Minibinder variants against a Rhodobacterales META domain-containing protein

The target is a META domain-containing protein from Rhodobacterales, or possibly one domain of it: MPMRALIALLLISGCMRDETVSAYGAADVTWRLQELNGTAVSAPMTLEFLEGGALRGDAPCNQFNGLNTAPYPWFEVTQLILTERACPNLGAEVEFLSALQSMQQSEIAGATLILRHEDGREMVFSAGD

The starting minibinder, and first incumbent, is: SLEEEERGVEAAIESLIEKIIELIIEEGPDHMSPSTRENISILLTQIKRLEKMLERIRRRMAQ

Co-folded model of the target and the binder:
Amino acid sequence: MPMRALIALLLISGCMRDETVSAYGAADVTWRLQELNGTAVSAPMTLEFLEGGALRGDAPCNQFNGLNTAPYPWFEVTQLILTERACPNLGAEVEFLSALQSMQQSEIAGATLILRHEDGREMVFSAGD
Amino acid sequence: SLEEEERGVEAAIESLIEKIIELIIEEGPDHMSPSTRENISILLTQIKRLEKMLERIRRRMAQ
């Protein structure tokens, strides 16, 4: 194998560094929503960050997957895909997913993840199992 | 039951429509901020998802 081909492979690897919130402490954690816009939530809702900017979670009725490729501390959910179940908590699910899709910034502070919108809306998650 | 699922989805759609109307009324259509327009767009996308879900439920009820 020529030396230039080996060097090119190494450079490509270095250019694929994860700069999302997952590289700053969010990975390998199940984040549980505690507050939505200052109001405590009653239904379990979760968010996990995976490789390649992937994210997934549980809403009250459905499971979802999506992408966040924005570099930390920015945040942007794209390509949101859900299962299609109806259940009594569908209203809370719509509020959760609508809020999640609107958030523009993220902050990791130990066991707390905060997502924020420029107008002051926010989602507060805690680390959990 | 499919009937309970249908009513639940219908109620969620109605609630979203009411929320959109409230946002428009609160700021006025001529003074609406870019962030409120974006929020309305997100809610409309949710309504489209719920309408697809409702259509699927109704097809299953007709079988």

Every structure and outcome here comes from computed predictions of the interface, not from measurements.

In this binder, E38R is predicted to leave binding about the same. Glu38, on the binder's second helix, has no steady contact with the target, and arginine only grazes target Gln104. Binder Gln46 gains a hydrogen bond to the backbone of target Val94, to no evident benefit. The starting design remains the incumbent.

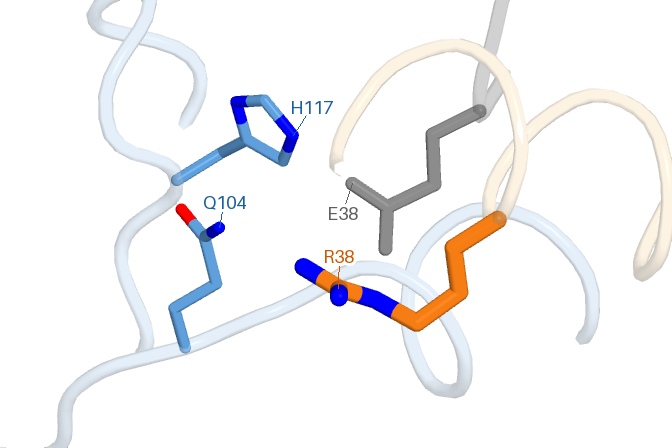
E38R beside target Gln104 and His117, with the old side chain in gray, the new one in orange and target residues in blue. Only one of the repeated predictions is pictured each time, with dashes for its possible hydrogen bonds; the text follows the consensus of the predictions, so the two can differ.

The sequence containing Q46L and L50I is predicted to bind more loosely. On the incumbent's second helix, Gln46 hydrogen-bonds to target Ser98, and Leu50 rests against target Leu90 and Val94. Leucine's side chain cannot make that hydrogen bond, but the variant has no reliable pose and neither replacement can be singled out. Both are dropped.

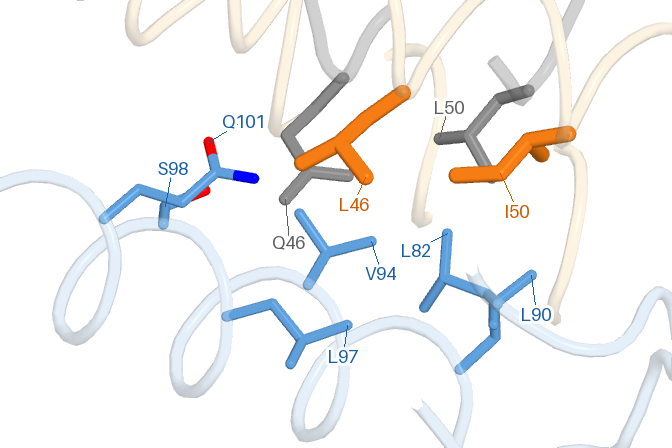
Q46L and L50I with target Leu82, Leu90, Val94, Leu97, Ser98 and Gln101.

With N39D, the computed affinity for the target rises. Asn39, on the binder's second helix, only brushes target Arg121, whereas aspartate forms a salt bridge with it. The gain probably comes from placing a negative charge beside the arginine with almost no change in size. This variant becomes the incumbent.

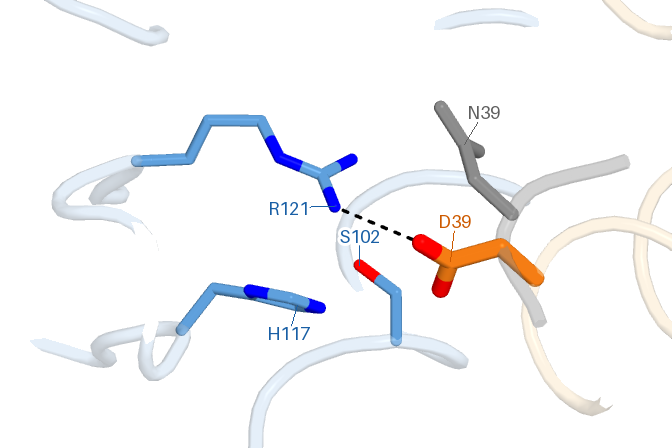
N39D with target Ser102, His117 and Arg121.

Modelling estimates that L16N and R56Q together greatly diminish binding. Leu16, on the binder's first helix, lies against target Val94, while Arg56, on the second, forms a salt bridge with target Glu84. The variant cannot be placed with confidence. Losing the hydrophobic side chain, the positive charge or both could be responsible, and neither replacement is kept.

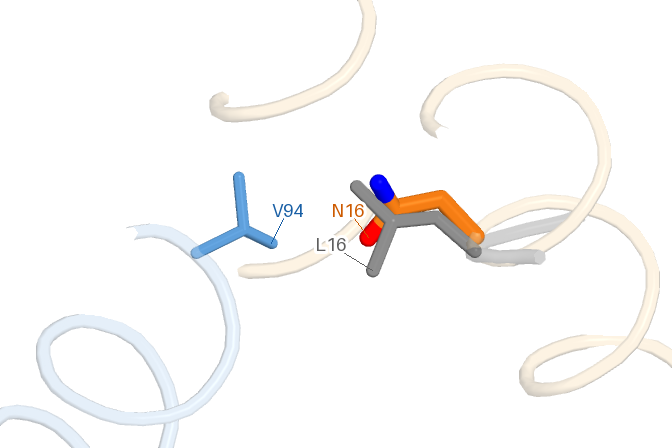
L16N overlaid on the incumbent's pose, with target Val94.

In this binder, E5N does not appreciably alter predicted binding. Glu5, on the first helix, touches target Ala86. Asparagine keeps that contact, hydrogen-bonds to the Ala86 backbone and reaches target Cys87. Binder Asp39, however, now sits near the like charge of target Asp119, which may offset these gains. The incumbent stands.

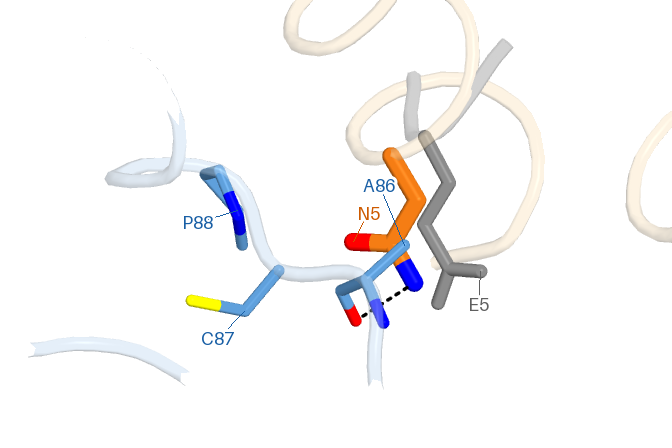
E5N with target Ala86, Cys87 and Pro88.

The sequence containing E5K is expected to bind far more loosely. Glu5 meets the target's loop at Ala86, but the lysine variant yields no dependable pose to compare. A long, positive side chain may be unwelcome beside a loop that includes target Arg85. Glu5 stays.

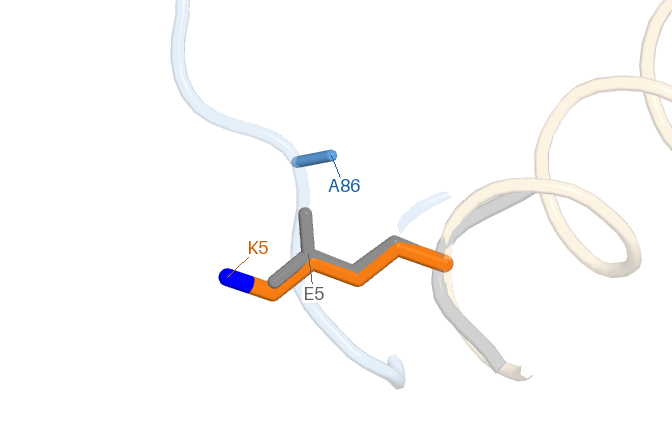
E5K overlaid on the incumbent's pose, with target Ala86.

With E5D and Q46S, the modelled affinity falls sharply. Both replacements shorten a binder side chain that touches the target, Glu5 at Ala86 and Gln46 at Ser98. They may no longer reach their partners, although the pose is too uncertain to show this or to divide the blame. The variant is discarded.

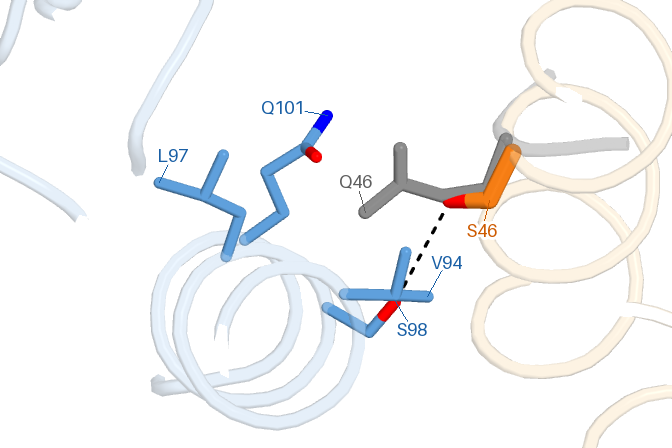
Q46S with target Val94, Leu97, Ser98 and Gln101.

The calculation estimates that E5R with S35D severely diminishes binding. In the incumbent, Glu5 contacts target Ala86, and Ser35, on the second helix, hydrogen-bonds to target Glu118. No trustworthy pose emerges for the variant. Aspartate could repel Glu118, and arginine could share lysine's difficulty at position 5. Neither is carried forward.

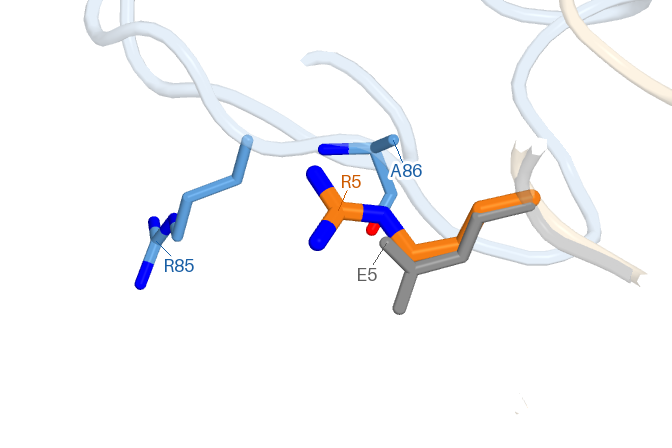
E5R overlaid on the incumbent's pose, with target Arg85 and Ala86.

In this binder, E5F and Q46F are predicted to reduce binding greatly. Aromatic rings replace the flexible polar side chains that meet target Ala86 and Ser98. Their bulk, or the loss of the hydrogen bond to Ser98, might be the cause, but without a reliable pose this remains conjecture. The incumbent is unchanged.

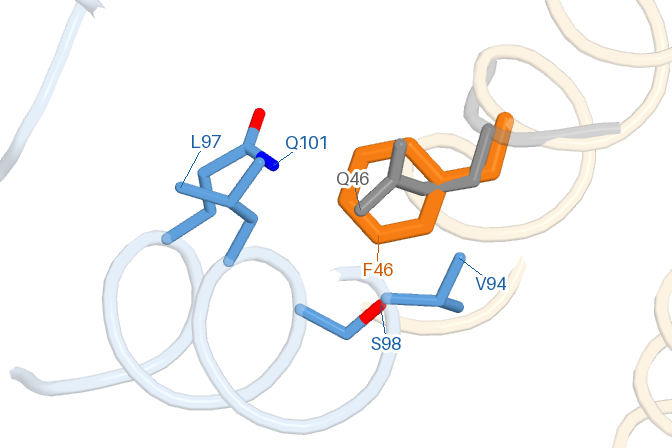
Q46F overlaid on the incumbent's pose, with target Val94, Leu97, Ser98 and Gln101.

The sequence containing E5S is predicted to bind more loosely. Serine scarcely reaches target Ala86, against which glutamate packs. Binder Ser35 gains a hydrogen bond to target His117, while binder Asp39 comes close to target Asp119. That like-charge approach also appears with E5N, so serine's poorer contact with the loop may be what separates the two. It is not kept.

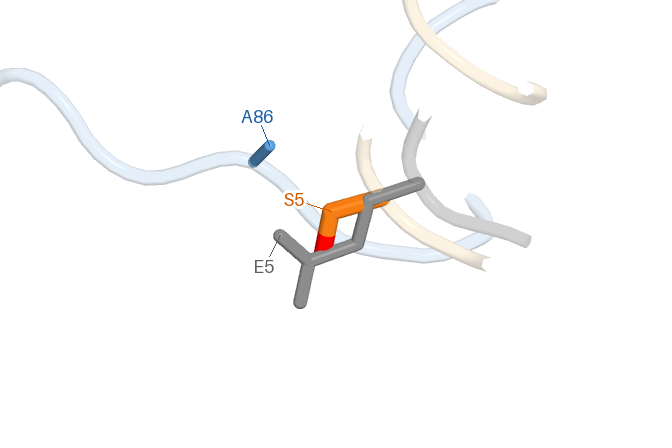
E5S with target Ala86.

With L50V, the predicted affinity rises sharply. Binder Leu50 touches target Leu90 and Val94, and the smaller valine keeps only Leu90. Meanwhile Ala12, on the binder's first helix, gains contact with both. A plausible reading is that trimming this hydrophobic side chain lets the first helix settle closer to the target's helix. The variant, carrying N39D and L50V, becomes the incumbent.

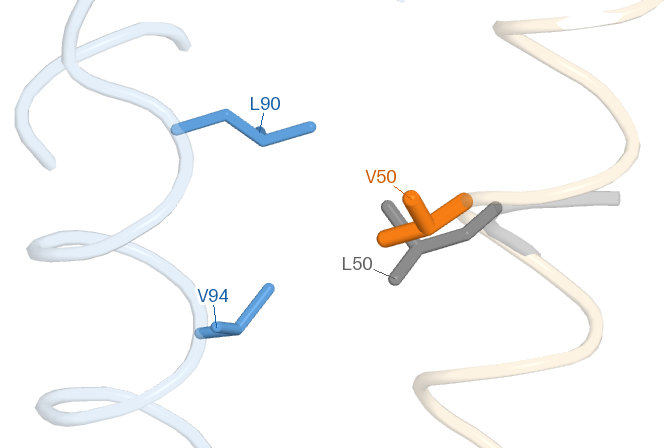
L50V with target Leu90 and Val94.

Modelling indicates that S35E diminishes binding. Binder Ser35 hydrogen-bonds to target Gln104 and Glu118 in the incumbent. Glutamate still lies against Glu118 but trades those bonds for a nearby like charge, which probably repels it. Binder Ala12 also loses contact with target Val94, and binder Asp39 loses a hydrogen bond to target His117. The replacement is dropped.

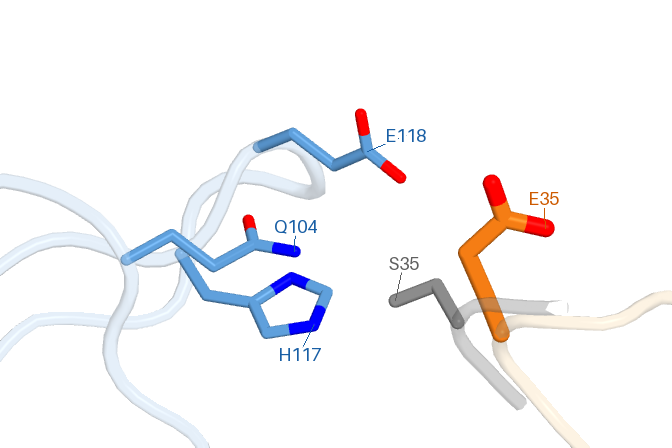
S35E with target Gln104, His117 and Glu118.

In this binder, E5N and S35I together boost predicted binding. Asn5 touches target Cys87 as well as Ala86. Ile35 gives up serine's hydrogen bonds but stays against target Glu118 without bringing a charge. E5N alone is about neutral on an earlier incumbent, which hints at a role for S35I, but no variant isolates it. Both join N39D and L50V in the new incumbent.

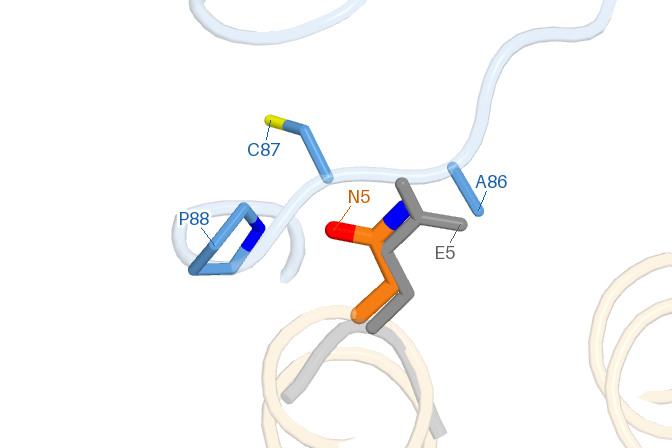
E5N with target Ala86, Cys87 and Pro88.

The sequence containing R49W is expected to bind much more loosely. Arg49, on the binder's second helix, lies along target Leu82 and forms a salt bridge with target Glu93. The variant has no convincing pose, probably because rigid, uncharged tryptophan cannot supply that combination of reach and charge. Arg49 stays.

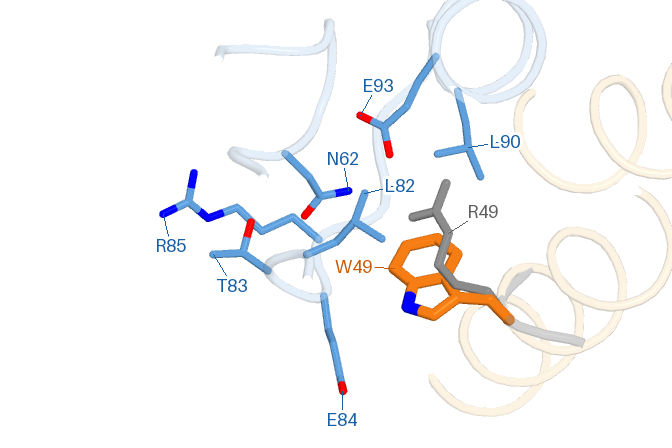
R49W overlaid on the incumbent's pose, with target Asn62, Leu82, Thr83, Glu84, Arg85, Leu90 and Glu93.

With L43Y and I57Y, both on the second helix, the computed affinity falls. Tyr43 presses against target Ser98, which leucine only skims, and binder Glu4 gains contact with target Pro88. Tyr57, however, loses isoleucine's hold on target Ala86 and finds no steady partner. That loss may outweigh the gains, though the replacements are not tested separately. Neither is kept.

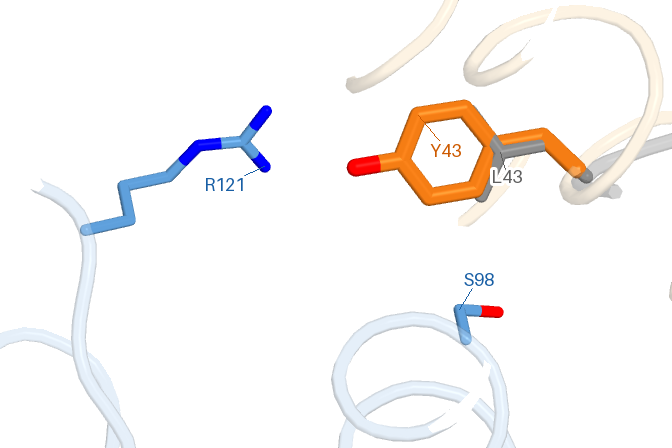
L43Y with target Ser98 and Arg121.

The calculation estimates that V9D greatly diminishes binding. Val9, on the binder's first helix, sits against target Leu90. The variant cannot be positioned reliably, and the likely reason is the cost of pulling a charged carboxylate out of water onto a hydrophobic surface. Val9 stays.

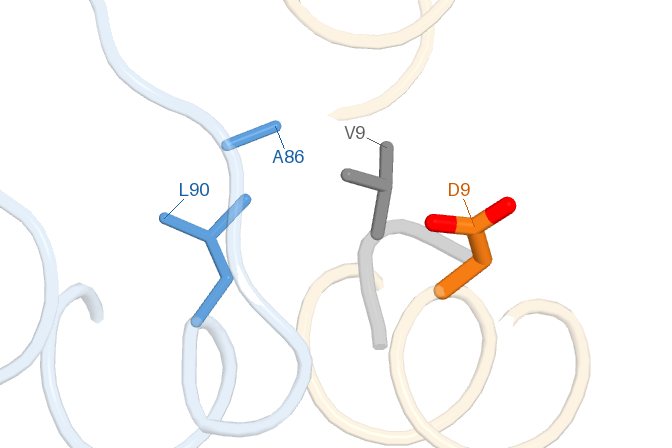
V9D overlaid on the incumbent's pose, with target Ala86 and Leu90.

The best design overall carries E5N, S35I, N39D and L50V, and is predicted to bind far better than the start, with a confidently modelled interface: SLEENERGVEAAIESLIEKIIELIIEEGPDHMSPITREDISILLTQIKRVEKMLERIRRRMAQ

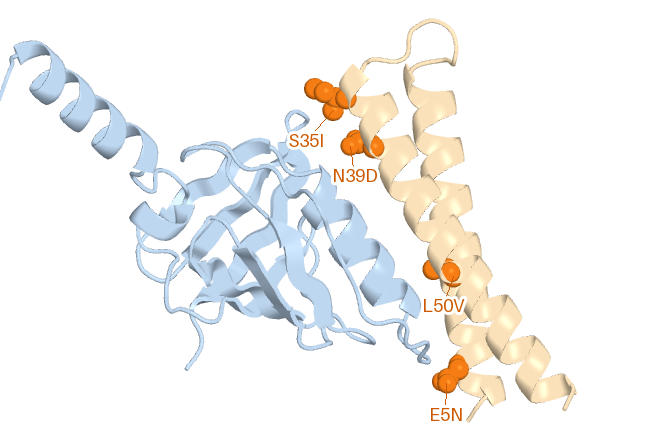
The whole final complex, with the target in pale blue, the binder in pale orange and the side chains changed by E5N, S35I, N39D and L50V as orange spheres.

The predictions favor a binder that covers target Leu90 and Val94 with closely fitting hydrophobic side chains: Val9, Ala12, Leu16 and Val50, where valine does much better than leucine. Binder Met53 and Ile57 extend this surface onto the target loop around Ala86, and binder Ile42 rests against target Ser98, Gln101 and Ser102.

Around this core they favor opposite charges, pairing binder Asp39, Arg49 and Arg56 with target Arg121, Glu93 and Glu84, respectively. Uncharged Asn5 and Ile35, beside target Ala86 and Glu118, are favored as a pair.

The single replacements argue against a negative charge at binder position 9 or 35, lysine or serine at position 5, and tryptophan at position 49. Variants that replace Leu16 and Arg56, alter Gln46, or put tyrosine at positions 43 and 57 also fare worse, but that evidence comes only from paired replacements.